Reading side-chain changes in a minibinder against a Saccharibacter nuclease

The surface this binder covers is formed by two helices and an adjoining loop of a nuclease from an unclassified Saccharibacter (the sequence may be just one domain). It has a hydrophobic middle with polar and charged residues around the rim. All structures and binding changes here come from computer modelling, with nothing measured at the bench.

Target: MVQELKESGGTPAILTMTPEQFTACLNLVHWSQRQLASILNVPRETVLEWGRGERSIPSDVVLWLKKRADHAQLNPPPRSPTVEEKE

Starting binder: QLFPIPLSKFPKSKKQRKILKKIAKKVVKAIKKLAKKVSKKELGKKAGKLLQKELKKNGLKGPPMDFSANNGAGNIVNQLYYLDFTLSADDQ

The 92-residue binder initially docks through its third helix, with N78, Y81, Y82, F85 and A89 against the target and Q79 and D84 adding hydrogen bonds. Substitutions always refer to the binder. Each variant is built on, and compared with, the current lead, which at first is the starting design.

The K9Y+D84R+A89V variant shows reduced predicted binding. Binder K9 in a loop has no steady contact, D84 hydrogen-bonds to target Q21, and A89 rests against target L15 and K66. The variant cannot be placed reliably. Charge reversal or a bulkier valine could be responsible, but the effects are not separable.

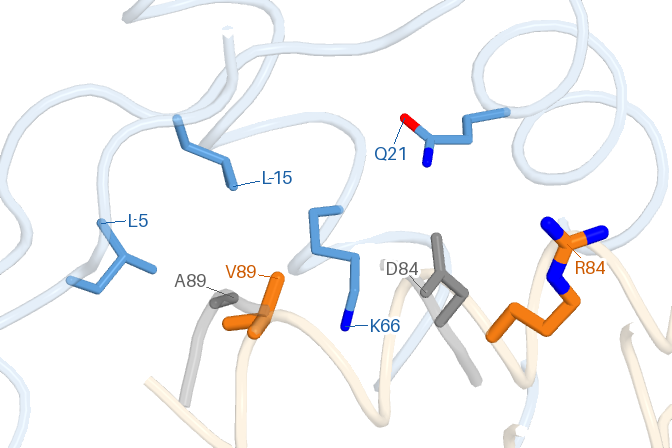
A89V and D84R near target L15, Q21 and K66, with old side chains gray, new ones orange and target residues blue. Only one of the repeated predictions is pictured each time, with dashes for its possible hydrogen bonds; the text follows the consensus of the predictions, so the two can differ.

The short version for N78V+F85W: likely worse binding, as predicted. N78 lies against target A24 and N27 and hydrogen-bonds to the latter, while F85 nestles among target L15, M17, Q21, C25, V62 and K66. No dependable binding mode emerges. Valine cannot make that side-chain bond, and tryptophan may overfill the pocket.

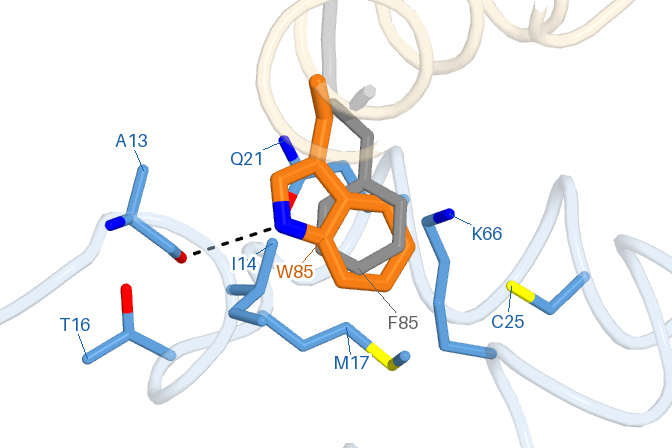
F85W with target M17, Q21, C25 and K66.

With Q79Y+D84G engineered in, the target is expected to find the binder a looser partner. The original side chains hydrogen-bond to target Q73 and Q21 respectively, and the variant's docking is uncertain. Glycine also tends to destabilize helices, so lost bonds are only one possible cause.

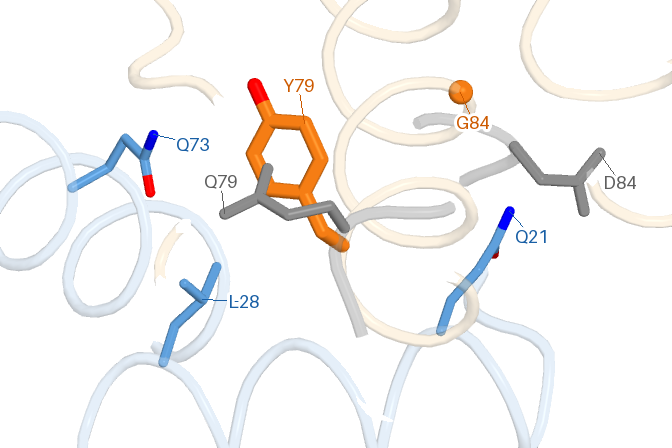
Q79Y and D84G with target Q21, L28 and Q73.

Against the current lead, Y82Q lowers predicted affinity. The tyrosine ring contacts target L28, A69, D70 and Q73, and the residue hydrogen-bonds to D70. With glutamine, the model finds no convincing arrangement. This is a lone substitution, and it suggests that hydrogen-bonding ability cannot make up for the broad ring.

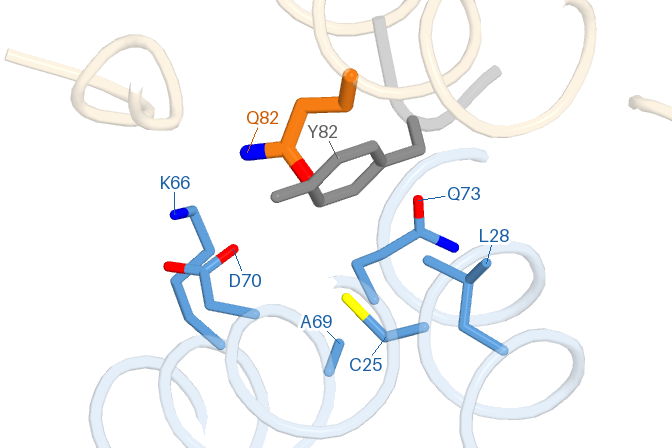
Y82Q with target L28, A69, D70 and Q73.

One would expect K9M+Q79E+D91I to bind more weakly than the current lead. Of these binder residues, only Q79 has a steady contact, its hydrogen bond to target Q73. Glutamate brings negative charge toward a helix that already carries target D70, but the variant's placement is too uncertain to confirm any repulsion.

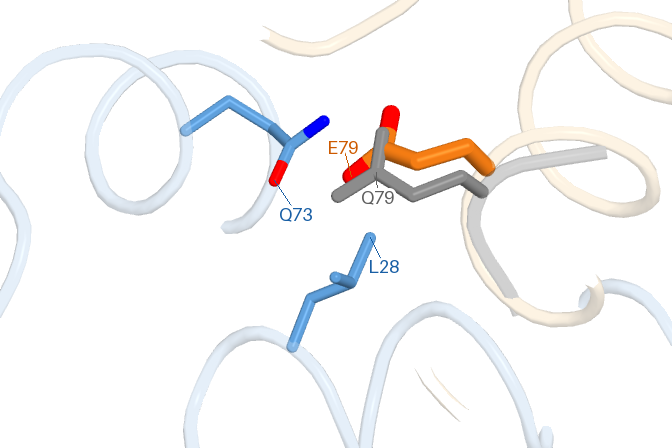
Q79E, laid onto the earlier design's pose, with target L28 and Q73.

D84H is predicted to associate about as readily as the current lead, and is not kept. The aspartate's hydrogen bond to target Q21 gives way to a glancing histidine contact. That bond therefore looks dispensable, which makes its loss a weak explanation for the earlier D84R and D84G combinations.

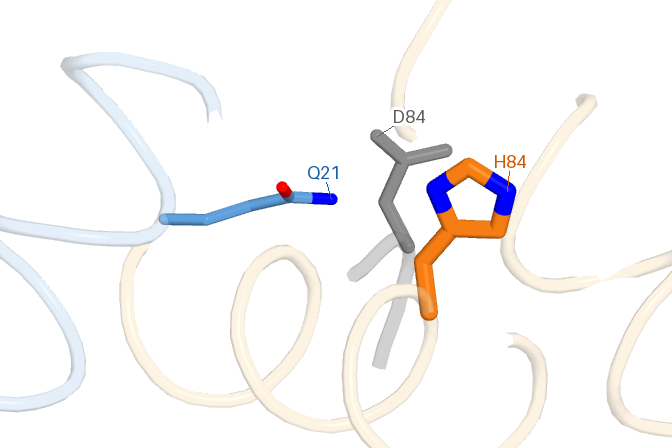
D84H beside target Q21.

The F3L+N78Q variant shows weaker modelled binding. Binder F3, in the N-terminal loop, only grazes target Q73, whereas N78 fits against target A24 and N27. The variant has no trustworthy pose. Glutamine keeps the amide but may reach too far for the N27 bond, though losing the aromatic ring could also matter.

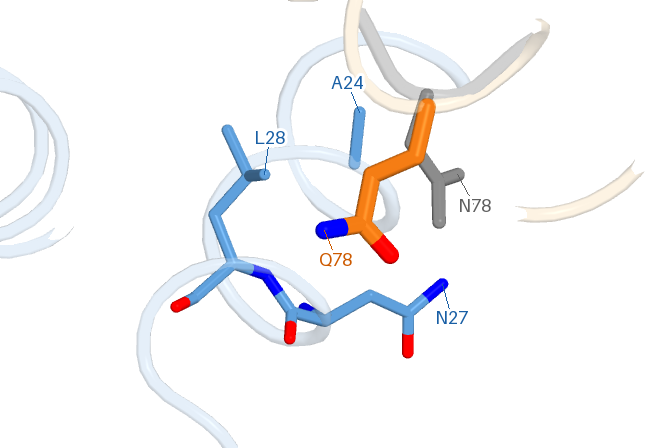
N78Q, laid onto the earlier design's pose, with target A24, N27 and L28.

For P6A+F85E, the prediction is worse binding. Binder P6 is a loop residue that just brushes target Q73, while F85 fills the pocket around target L15, M17 and V62. The model cannot settle the new complex. Burying a carboxylate in a greasy pocket is the likelier problem, although the proline change is not tested alone.

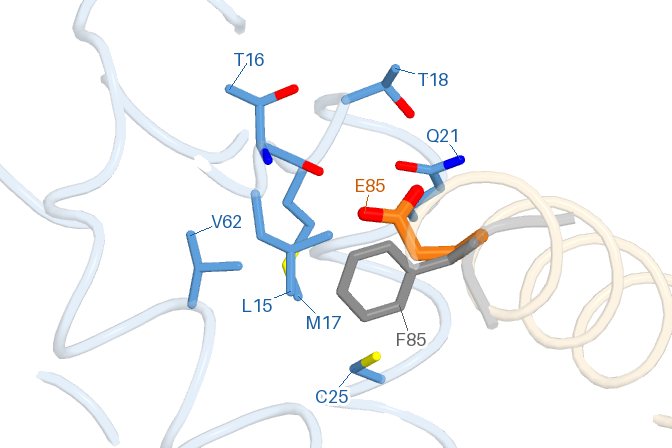
F85E, laid onto the earlier design's pose, with target L15, M17, C25 and V62.

Put Y82G into the binder and the target is predicted to hold it more loosely. Glycine removes both the ring against target L28, A69 and Q73 and the hydrogen bond to D70, and no reliable docking remains. As with glutamine, the missing aromatic surface is a plausible cause.

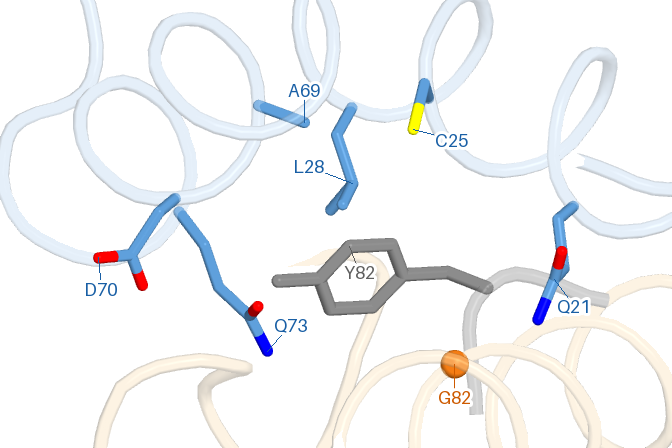
Y82G with target L28, A69, D70 and Q73.

Relative to the current lead, F85S+Q92L reduces computed affinity. Serine is too small and polar to fill the phenylalanine's pocket, while Q92, at the binder's C-terminus, has only a faint contact with target A13. The variant's position is unresolved. Suspicion falls on F85S, but the pair does not isolate it.

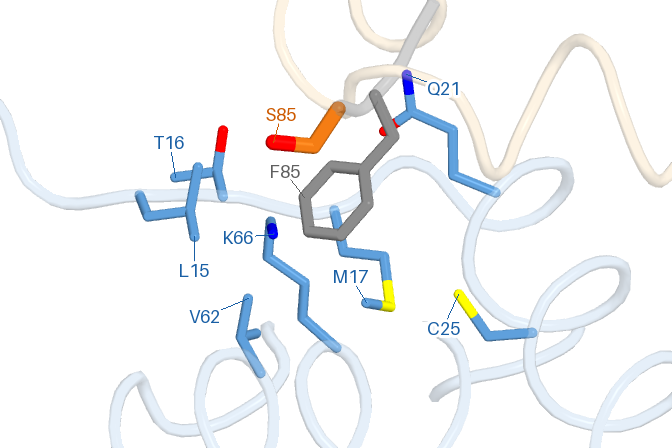
F85S, laid onto the earlier design's pose, with target L15, M17, C25 and V62.

I5L is expected to bind more tightly, and becomes the current lead. Neither isoleucine nor leucine at this loop position contacts the target steadily. The pose shifts, however, and binder Y81 gains contact with target Q21. Moving the side chain's branch point may change how the loop settles, but local contacts do not explain the gain.

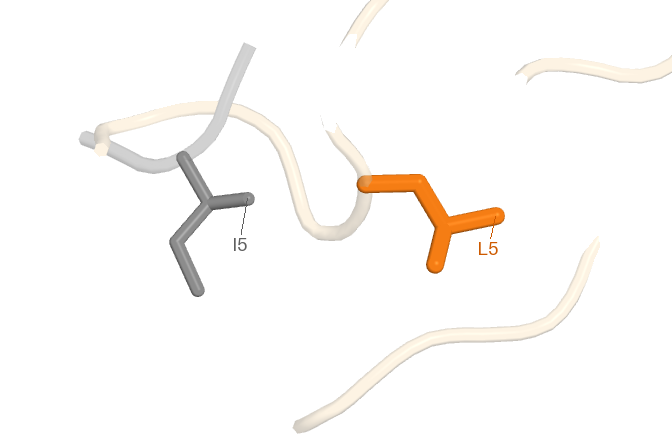
I5L, with the old binder laid onto the new pose and no target residue close enough to draw.

F3Y+A24I+T86S is predicted to associate far more readily, and all three substitutions carry forward. In the I5L design, F3 has no steady contact, whereas Y3 lightly touches target Q73, P76, P81, T82 and V83. Binder position 24, in the first helix, has no steady contact before or after, and S86 gives up threonine's slight contact with target D70.

The pose shifts again, costing binder Q79 its hydrogen bond to target Q73, Y81 its contact with target Q21, and Y82 its contact with target A69. The tyrosine's reach toward the target's proline-rich tail is an appealing explanation for the gain, but those contacts are light and no substitution can take sole credit.

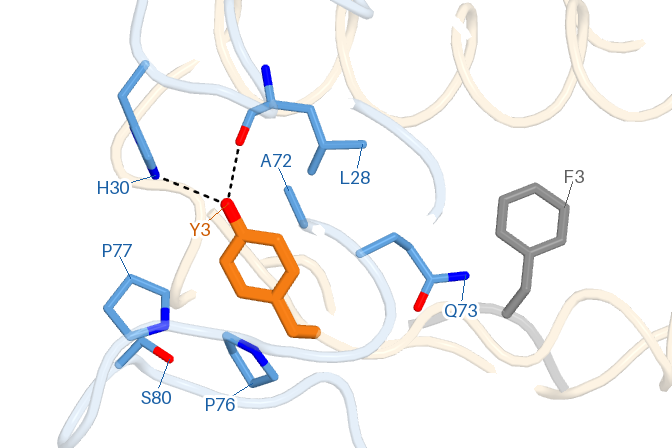
F3Y, with the old binder laid onto the new pose, near target L28, H30, Q73, P76 and P77.

The Y3Q variant shows sharply reduced predicted binding. Glutamine keeps none of the tyrosine's contacts with target Q73 and the tail, and the pose moves. So Y3 matters in this lead, perhaps because aromatic rings sit well against prolines. This does not tell us how much it offers over phenylalanine.

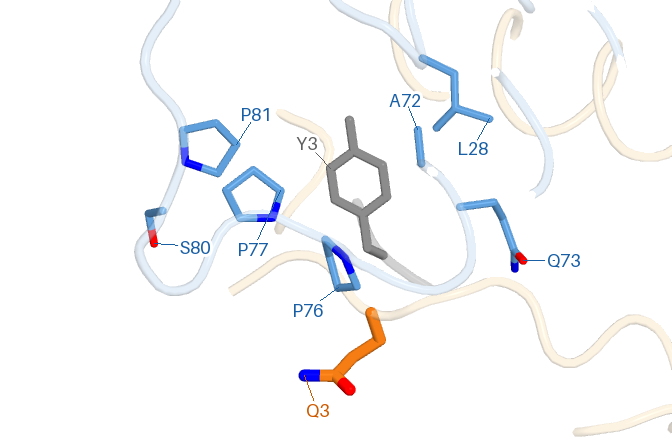
Y3Q with target L28, Q73, P76, P77 and P81.

In short, S88Y is predicted to bind much worse. The serine, late in the third helix, skims target L15 and Q21, while the tyrosine makes no steady contact. The ring may be too large for this edge of the interface, though the contacts alone do not account for so large a drop.

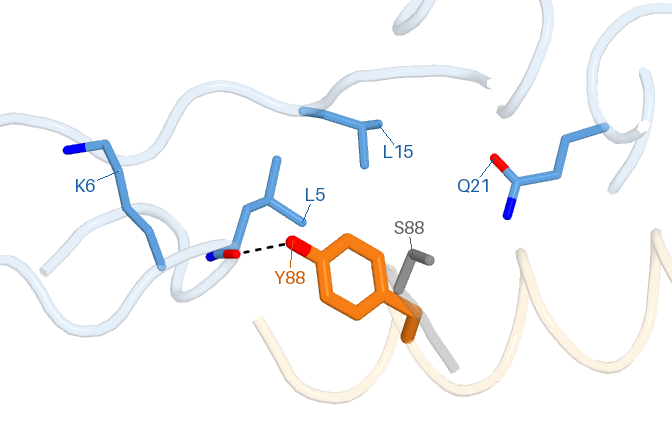
S88Y with target L15 and Q21.

Given Q1K+Y82H, the target is expected to find the binder a far looser partner. Binder Q1 lightly touches target N27, L28, H30 and P81, and lysine loses all of that. H82 keeps the contacts with target L28 and Q73 and the hydrogen bond to D70, and adds A69. As the pose shifts, binder N78 also picks up target L28. The released N-terminus or the smaller, more polar ring could be at fault, so retained contacts are no guarantee.

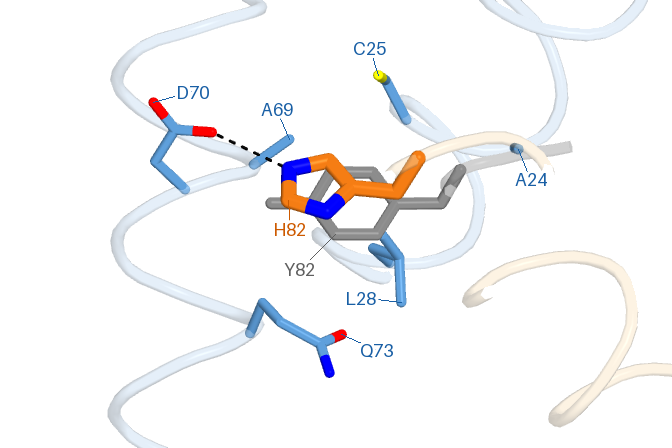
Y82H with target L28, A69, D70 and Q73.

With the current lead as baseline, L2N+Q92L raises predicted affinity, and both substitutions are kept. Binder position 2 trades leucine's contact with target P81 for asparagine's with T82 and V83. At the other end, Q92 only skirts target A13, I14 and L15, whereas leucine settles against A13 and L15, a sensible hydrophobic match.

Binder Y3 also gains target P77 and binder F67 gains target V83, although binder D66 comes close to the like-charged target E84. Either substitution could drive the improvement. The result does make F85S the likelier culprit in its earlier pairing with Q92L.

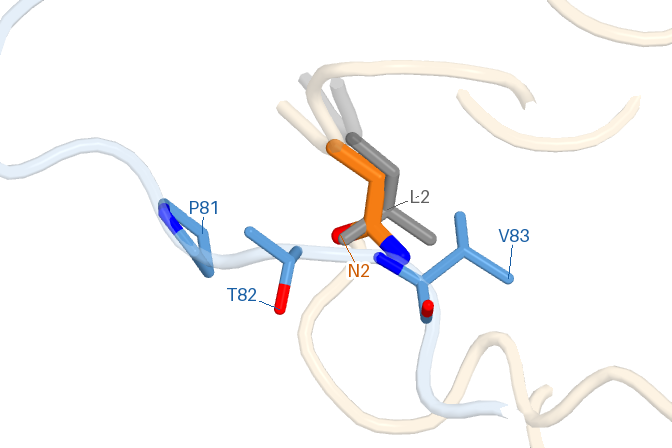
L2N with target P81, T82 and V83.

That last variant is the best overall. It carries L2N+F3Y+I5L+A24I+T86S+Q92L, has a confidently modelled interface, and is predicted to bind far better than the start.

Final binder: QNYPLPLSKFPKSKKQRKILKKIIKKVVKAIKKLAKKVSKKELGKKAGKLLQKELKKNGLKGPPMDFSANNGAGNIVNQLYYLDFSLSADDL

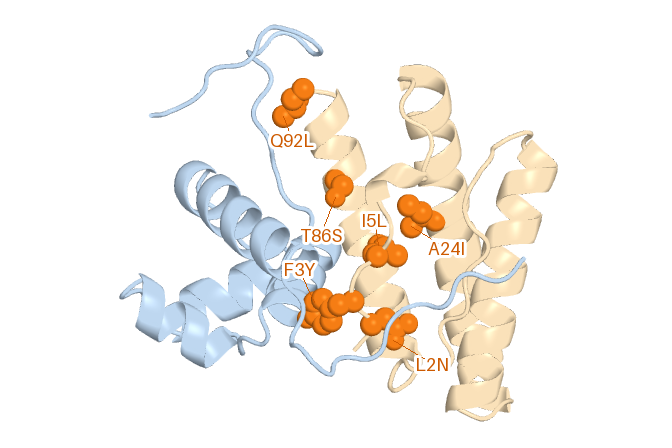
The final complex, with the target pale blue, the binder pale orange and side chains that differ from the start as orange spheres.

For this target, the predictions favor an aromatic core on the binder's third helix. Keep tyrosine at 82 to cover target C25, L28, A69 and Q73 and hydrogen-bond to D70. Keep phenylalanine at 85 for the pocket at target L15, M17 and C25, and asparagine at 78 against target A24 and N27, remembering that replacements at these two positions were only tested in combinations. Position 84 tolerates histidine.

Beyond the core, they favor engaging the target's loops. In the final model, binder Y3 lies against target L28, H30, P76 and P77, hydrogen-bonding to H30 and the L28 backbone. Binder N2, M65 and F67 gather around target V83, and binder K9 and D66 form salt bridges with target E85 and K86 respectively, though those pairings were not tested individually. Leucine is preferred to isoleucine at binder position 5, and a leucine at 92 suits target A13 and L15.

The predictions argue against giving up the tyrosine at 3 or 82 and against bulk at 88. They also suggest caution with lysine at 1 and with charged, tiny or oversized residues at 85.